The target is the adenylate kinase isoenzyme 6 homolog from Arachnida.

Target sequence: MARRGLPNILITGTPGTGKSTLASVVARRSGLDWLNVGQVAKKNDLFDGYDKKYDCAVLDEEELVDELDDKLSQPSGGNLGDYHGCDFFPKRWFDVVFVLRTDNASLYDRLRARGYTGKKLEENVQCEIFQTILDEARESNGNAKVS

Starting minibinder sequence: MPDIKVIEVDEDPKDGDNLVIEDDEEKGKLKLKAEDRDDDDELIYYQLIIYDSGTWELKSSKNAEEFFNLKEEEQ

This is the structural model for those sequences.
């Protein structure tokens, strides 16, 4: 089976786990093309509505996929994406998914330092406690486990 | 079947990061070394290597000696 010339890699994890920091270092060292998915969404205004409960713009997942699909479907590969979600990405985009984890106290402190408060803070910490991103990555990308 | 490999990377302040970035001056541009645990809670080691030749490889082993030899574990 032919595989991509260079890998497509996703770095994912709860906000506050260091995804963009790691992605920038890896891209610089490897020559992979860094796709900061959050910035792509912001730059292209890929949002549809506002969620007052979480105080955030609502990502238009279909538009984001449409925006990135040409680049991430190329057989040459060589892309390094980072984003705090993964379950709506086509499985065919990535060869390897790294799910960053951090301890709850460090996550709480990092998110507070970024200005997260209220429900936004609580839900992101709960997301990490319950391993939500890890479980979604494993279920979406072929490593699903039932325990 | 196309199998995307999902690797958990746990930040451990006592033992350092579980994802190590190394230069491979002889063979490649970059090695990403990670350790994870499998379904039986046993350590498994990964090495993602991006070569100067413009190719790449993902290796894994449950044996640290095999991990340092850069061979895939054979079954």
């Amino acid at each position: 089976m032919a595989r991509r010339g260079l890998p497509n890699i996703l770095i994912t994890g709860t906000p506050g786990t260091g995804k963009s920091t790691l992605a920038s270092v890896v891209a610089r060292r490897s020559g992979l093309d860094w796709l900061n998915v959050g910035q792509v969404a912001k730059k292209n205004d890929l949002f549809d509505g506002y969620d007052k409960k979480y105080d955030c713009a609502v990502l238009d997942e279909e538009e984001l996929v449409d925006e990135l699909d040409d680049k991430l479907s190329q057989p040459s590969g060589g892309n390094l994406g980072d984003y705090h979600g993964c379950d709506f990405f086509p499985k065919r985009w990535f060869d390897v998914v790294f799910v960053l984890r951090t301890d709850n106290a460090s996550l709480y402190d990092r998110l507070r330092a970024r200005g997260y408060t209220g429900k936004k803070l609580e839900e992101n910490v709960q997301c990490e406690i319950f391993q939500t991103i890890l479980d979604e990555a494993r279920e979406s990308n072929g490593n699903a486990k039932v325990s | 079947m196309p199998d995307i490999k999902v690797i958990e990377v746990d930040e451990d302040p006592k033992d350092g990061d579980n994802l190590v970035i190394e230069d491979d001056e002889e063979k490649g541009k970059l090695k990403l070394k990670a350790e994870d645990r499998d379904d039986d809670d046993e350590l498994i080691y990964y090495q993602l290597i991006i070569y100067d030749s413009g190719t790449w490889e993902l290796k894994s082993s449950k044996n640290a000696e095999e991990f340092f030899n850069l061979k895939e574990e054979e079954q």

All structures here are modelled, and every effect on binding is a computed judgment of the modelled interface, not a measurement.

Trial 1 makes I7K in the binder's first strand, where Ile7 packs against the target's Phe98 and forms backbone hydrogen bonds with its Val97 and Val99. The calculation shows no clear preference between the variant and the starting design, which remains the current lead. Lys7 has no lasting contact with the target, and the binder shifts, bringing its Leu19 against the target's Leu100 and its Ile21 against the target's Leu22 and Val26. This new hydrophobic packing may offset the lost strand pairing.

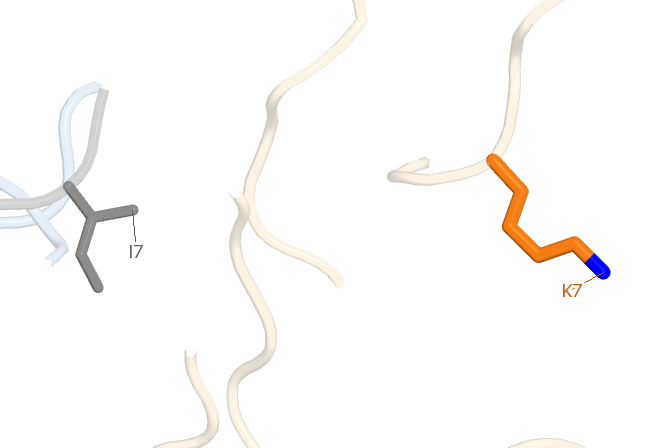
I7K, with the old binder overlaid on the new pose, the old side chain in gray and the new in orange; target residues, blue in the close-ups, are too distant to be drawn here. Each close-up shows one of several predicted models, with close polar atoms joined by dashes; a bond that most other predictions lack is treated as absent in the text.

Trial 2 tests V9I further along that strand. Val9 rests on the target's Phe98 and Leu100 and pairs through its backbone with Val99 and Arg101. Predicted binding is essentially unchanged, and the substitution is not kept. Ile9 makes the same contacts, which suggests that either β-branched hydrophobic side chain suits this patch.

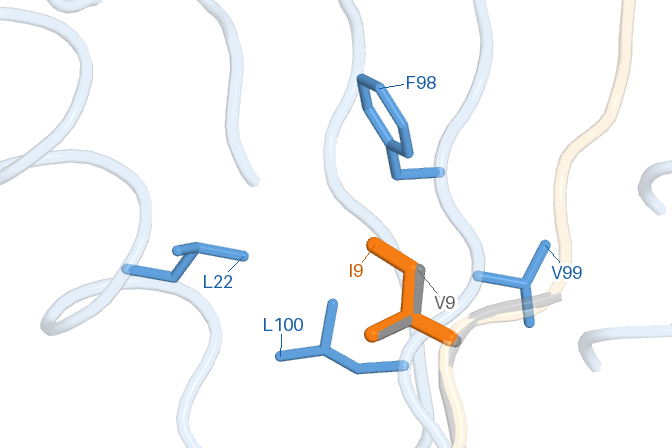
V9I beside the target's Leu22, Phe98, Val99 and Leu100.

In trial 3, L48M replaces a leucine in the binder's fourth strand that contacts the target's Ile9 and Phe98. The variant is about as likely to bind as the current lead, by the model, and is set aside. Met48 keeps the target's Ile9 and trades Phe98 for Pro7 and Val96. A flexible nonpolar side chain apparently finds comparable packing on this hydrophobic surface.

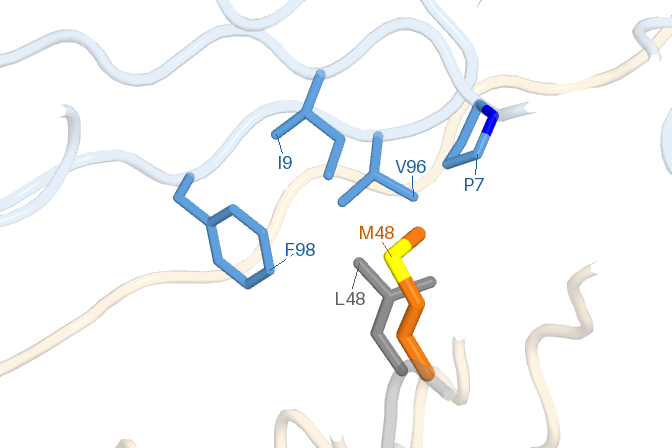
L48M with the target's Pro7, Ile9, Val96 and Phe98.

Trial 4 reverses a charge with K5E. Lys5, in the binder's first strand, forms backbone hydrogen bonds with the target's Asp95 and Val97. The change is computed to be neutral, so Lys5 stays. Glu5 makes the same bonds, and since they involve only the main chain, the sign of the charge probably matters little.

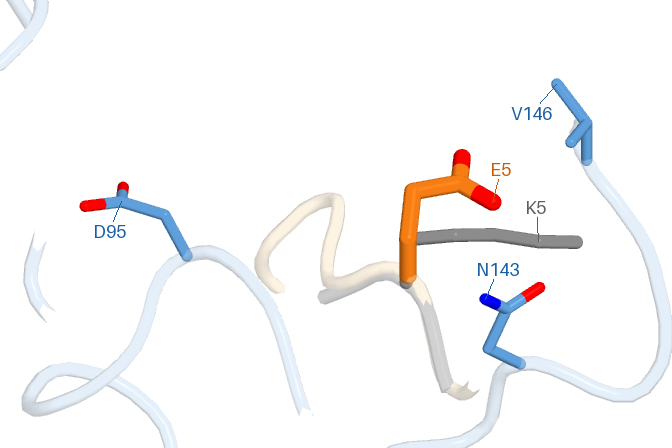
K5E near the target's Asp95, Asn143 and Val146.

Trial 5 introduces I4P in the loop just before the first strand, where Ile4 lies against the target's Lys91, Phe94, Val96 and Asn141. The substitution is predicted to improve binding greatly, and this design becomes the current lead. Pro4 keeps the packing on Lys91, Phe94 and Asn141, exchanges Val96 for Asp95, and adds a backbone hydrogen bond to Asn143. Next door, the binder's Asp3 now forms a salt bridge with the target's Lys91 and touches Asn141. Proline restricts the backbone, and it plausibly holds the entrance to the strand in a shape that lets both residues engage.

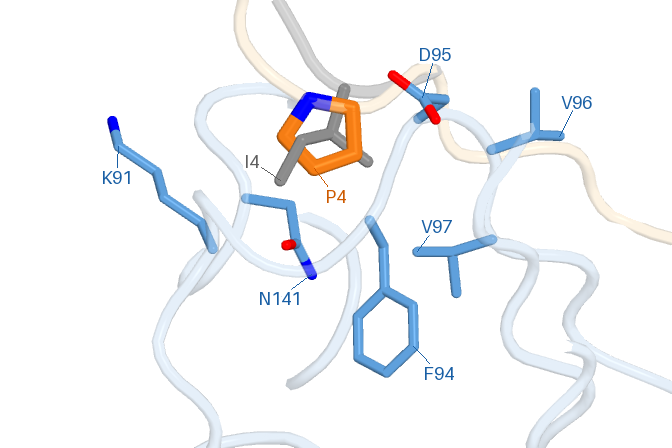
I4P among the target's Lys91, Phe94, Asp95, Val96, Val97 and Asn141.

Trial 6 combines K5W and L48F. The binder's Lys5 pairs with the backbone of the target's Asp95 and Val97, while Leu48 in the current lead packs on the target's Ile9, Val96 and Phe98. The pair is strongly disfavored by the calculation and is dropped. Trp5 retains the backbone bonds, and Phe48 contacts the target's Pro7 in place of Phe98. The binder's Pro4 and Val6 lose contacts with the target's Asn143, and its Asp3 leaves Asn141. The aromatic bulk may unseat the start of the strand, though the effect cannot be assigned to either substitution.

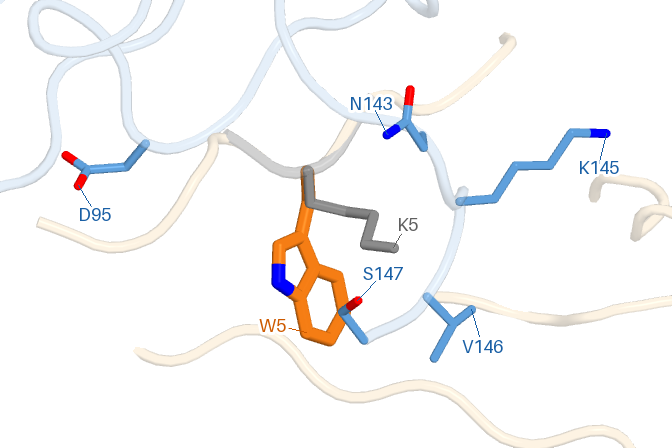
K5W with the target's Asp95, Asn143, Lys145, Val146 and Ser147.

Trial 7 pairs D39E with T55S. Asp39, in a binder loop, only grazes the target's Lys145, and Thr55, in the fifth strand, lightly brushes the target's Gly5 and Leu6. Together they are predicted to impair binding, and the current lead stands. Glu39 is in faint contact with Lys145 and Val146, and Ser55 sits much as the threonine does. These marginal contacts do not explain the result.

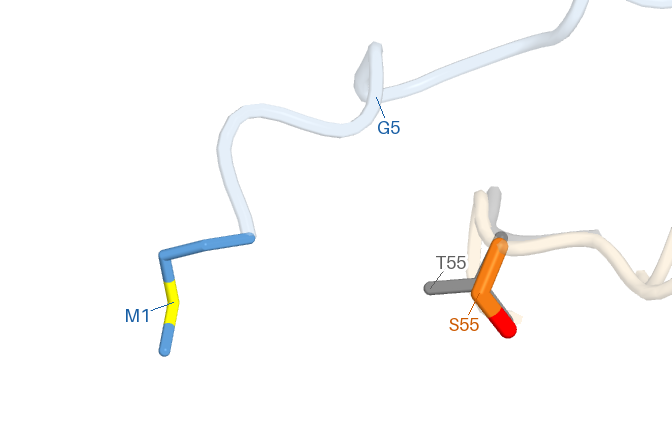
T55S next to the target's Met1 and Gly5.

Trial 8 makes E11I in the loop after the first strand. The binder's Glu11 has a backbone hydrogen bond with the target's Arg101, a hydrogen bond to Thr102 and a salt bridge with Arg110. Computed binding stays about level, and the substitution is not adopted. Ile11 preserves the backbone bond and packs on the target's Leu100, giving up the other polar contacts. The packing may compensate, or an exposed salt bridge may simply contribute little here.

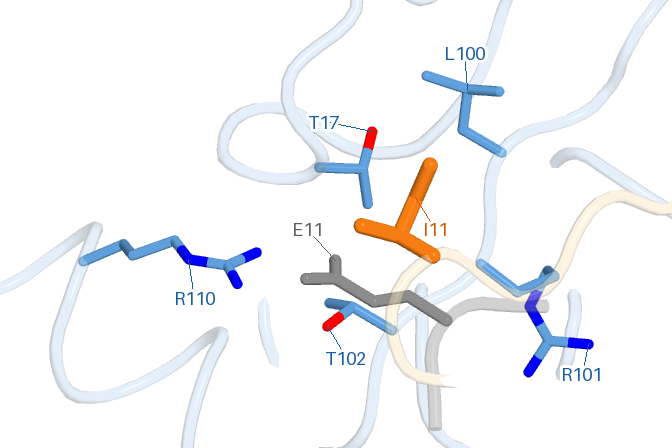
E11I with the target's Thr17, Leu100, Arg101, Thr102 and Arg110.

Trial 9 brings together L19F and D38H. The binder's Leu19, in a loop, touches the target's Leu22, and its Asp38, in the third strand, makes a backbone hydrogen bond to the target's Lys145. This variant is less likely to bind, by the model, and is discarded. Phe19 reaches the target's Phe98 as well as Leu22, while His38 leaves Lys145 to pack on and hydrogen bond with Arg138. Elsewhere, the binder's Asp36 gains a salt bridge with that arginine and its Leu30 loses the target's Arg29. The added contacts may come at some cost in fit, but neither substitution can be singled out.

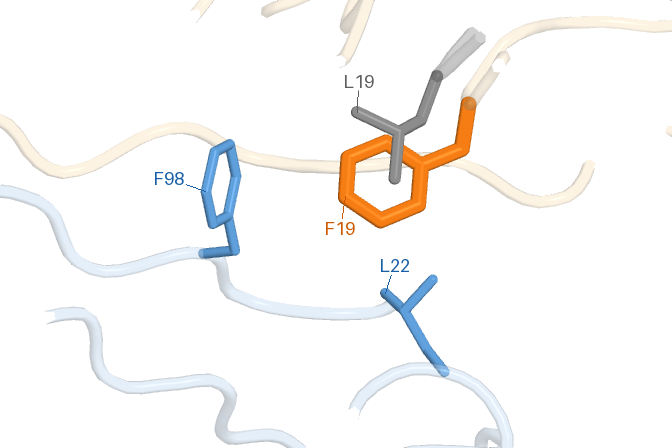
L19F beside the target's Leu22 and Phe98.

Trial 10 tests M1Y with E11Q. The binder's Met1 lies on the target's Arg3 and Arg4, and its Glu11 engages the target's Arg101, Thr102 and Arg110. The combination is computed to be unfavorable and is not carried forward. Tyr1 adds the target's Ala2 to its contacts. Gln11 hydrogen bonds to the backbone of the target's Thr17 and Arg101 but loses Thr102 and the salt bridge, and the binder's Asp3 slips off the target's Asn141. Since isoleucine at position 11 loses the same salt bridge without a predicted penalty, that loss alone is an unlikely cause.

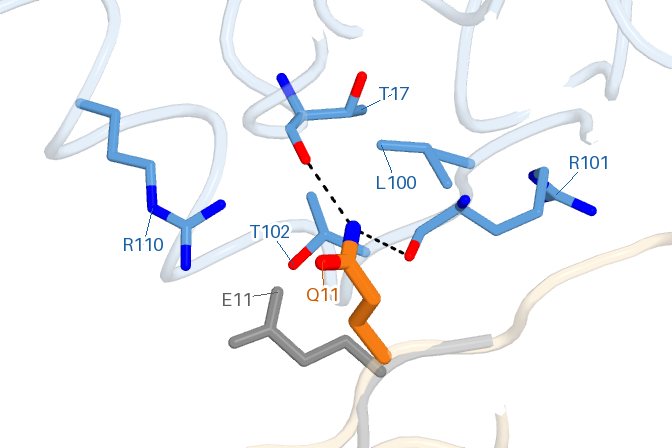
E11Q with the target's Thr17, Leu100, Arg101, Thr102 and Arg110.

Trial 11 places V6P within the first strand. Val6 nestles against the target's Ala137, Arg138, Asn141 and Asn143, with a backbone hydrogen bond to Asn143. The substitution is predicted to impair binding severely, so Val6 stays. Pro6 keeps most of the packing but loses Asn143. The damage extends to its neighbors: the binder's Asp3, Pro4 and Lys5 lose their bonds to the target's Lys91, Asn143 and Asp95, respectively. Proline has no amide hydrogen and fits poorly in a β-strand, so it probably distorts this whole stretch, in contrast to its effect in the loop at position 4.

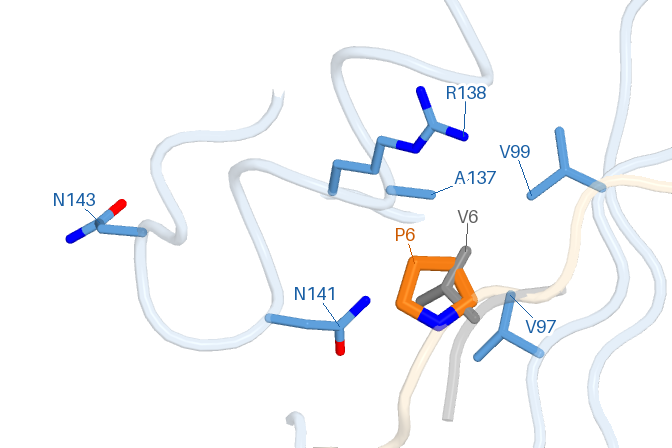
V6P among the target's Val97, Val99, Ala137, Arg138, Asn141 and Asn143.

Trial 12 combines D52Y with T55S. Asp52 sits in a binder loop with no persistent target contact, and Thr55 just reaches the target's Gly5 and Leu6. The pair is favored by the calculation, and the design, now carrying I4P, D52Y and T55S, becomes the current lead. Tyr52 also stays clear of the target, and Ser55 remains marginal. Elsewhere, the binder's Pro2 picks up the target's Met1, and its Asp23 loses a salt bridge with the target's Arg29. The contacts offer no clear explanation. T55S also appears in the disfavored pair of trial 7, but neither substitution is tested alone, so the credit belongs to the combination.

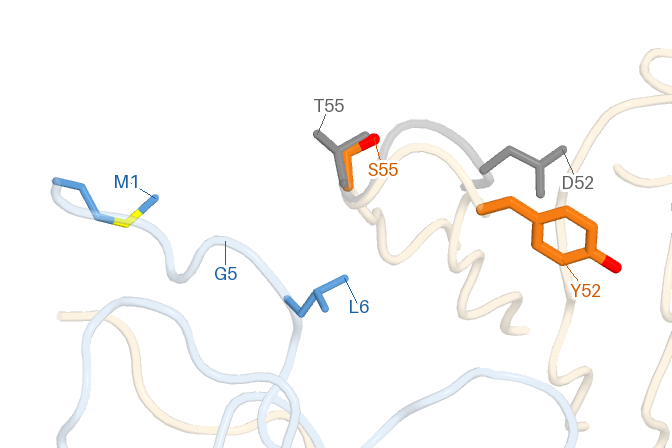
T55S and D52Y with the target's Met1, Gly5 and Leu6.

Trial 13 makes D3F, replacing the binder aspartate that packs on the target's Lys91 and Asn141 and forms a salt bridge with the lysine. By the model, the variant is less likely to bind, and Asp3 is retained. Phe3 touches the same residues but cannot pair with a charge. This suggests that the polar site beside Lys91 is better served by a carboxylate than by a larger nonpolar surface.

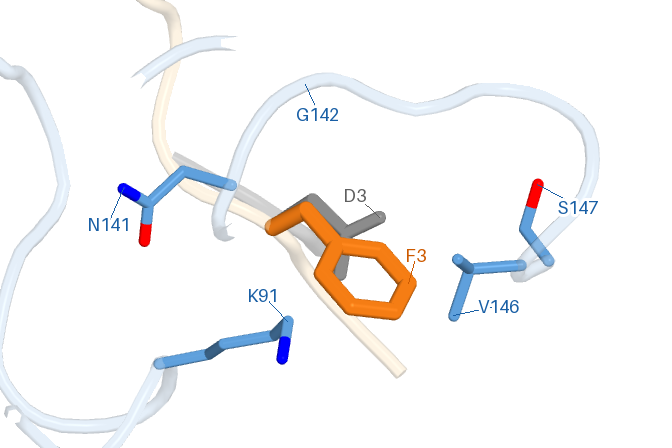
D3F near the target's Lys91, Asn141, Gly142, Val146 and Ser147.

Trial 14 tests E11Q alone. In the current lead, Glu11 bonds with the target's Arg101, Thr102 and Arg110, but also sits near the like-charged Asp103. The calculation finds little difference, and the current lead is unchanged. Gln11 keeps the hydrogen bonds to Arg101 and Thr102 and sheds both the salt bridge and the repulsion, which may roughly cancel. This points toward M1Y, or its combination with E11Q, as the liability in trial 10, although the current lead has changed since then.

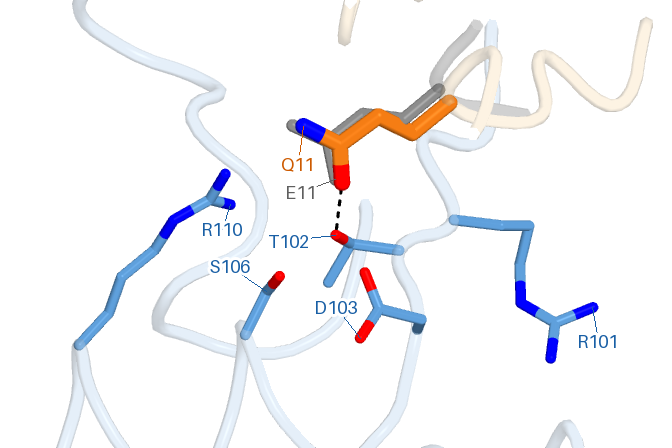
E11Q with the target's Arg101, Thr102, Asp103, Ser106 and Arg110.

Trial 15 joins D3P to S60E. The binder's Asp3 holds the target's Lys91 and Asn141, whereas Ser60, in the fifth strand, has no regular contact with the target. The pair is computed to be unfavorable and is left behind. Pro3 loses Lys91 and only skims Asn141, and Glu60 remains away from the interface. Loss of the salt bridge is a likely contributor, consistent with D3F, though an effect of S60E cannot be excluded.

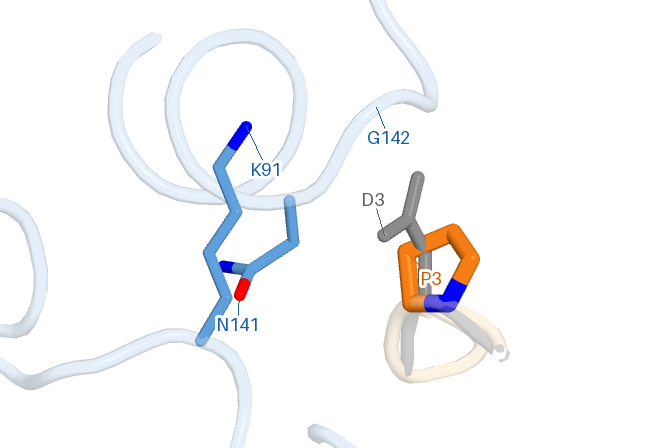
D3P beside the target's Lys91, Asn141 and Gly142.

Trial 16 combines E11Q with N18D. Glu11 again starts from its contacts with the target's Arg101, Thr102 and Arg110, and Asn18, in a binder loop, packs on the target's Leu100 and hydrogen bonds to the backbone of Arg101. No appreciable change in binding is predicted, and the substitutions are not kept. Gln11 retains only its backbone bond with Arg101, and Asp18 makes no stable contact. The side-chain interactions at this end of the interface therefore seem dispensable in the model.

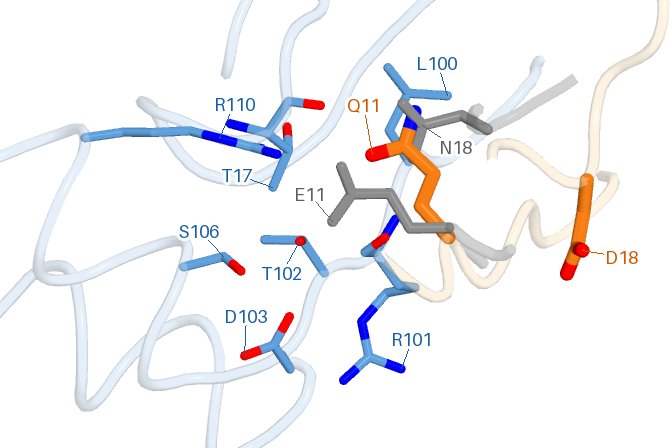
E11Q and N18D with the target's Thr17, Leu100, Arg101, Thr102, Asp103, Ser106 and Arg110.

The best design overall is that of trial 12, which carries I4P, D52Y and T55S. It is strongly favored over the starting design by the calculation, and its interface is predicted with confidence.

Final sequence: MPDPKVIEVDEDPKDGDNLVIEDDEEKGKLKLKAEDRDDDDELIYYQLIIYYSGSWELKSSKNAEEFFNLKEEEQ

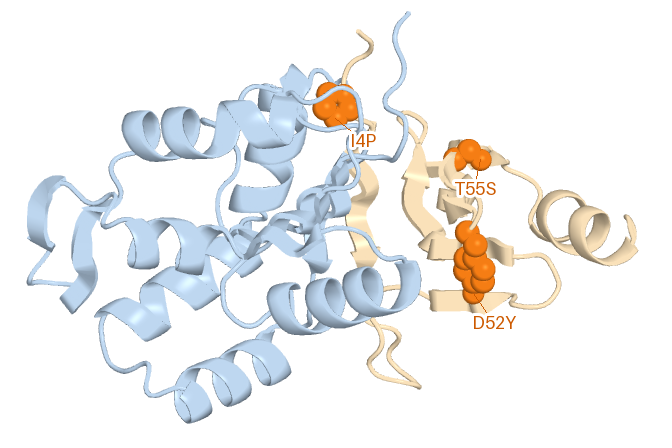
The final complex, with the target in pale blue, the binder in pale orange and the side chains that differ from the start as orange spheres.

For this target, the predictions favor a binder strand, positions 5 to 9, that pairs with the target's backbone from Asp95 to Arg101. The clearest preferences lie at its entrance: an aspartate at position 3 facing the target's Lys91, a proline at position 4 against Phe94 and Asn141, and a strand-compatible residue such as valine at position 6. Nonpolar binder side chains at positions 7, 9, 19, 32 and 48 cover the target's Phe98 and its neighbors, with isoleucine tolerated at 9 and methionine at 48; lysine at 7 is tolerated only with a shift in pose. The binder's Glu8 pairs with the target's Arg101 and Arg138, and its Ile50 and Trp56 pack around the target's Pro7, but these positions are untested. Position 5 accepts either charge, and position 11 accepts acidic, neutral polar or hydrophobic residues. Tyr52 and Ser55 are favored as a pair, for reasons that remain unclear. The predictions argue against proline at position 6, against losing the acidic side chain at position 3, and against placing large aromatic residues at positions 5 and 48 together.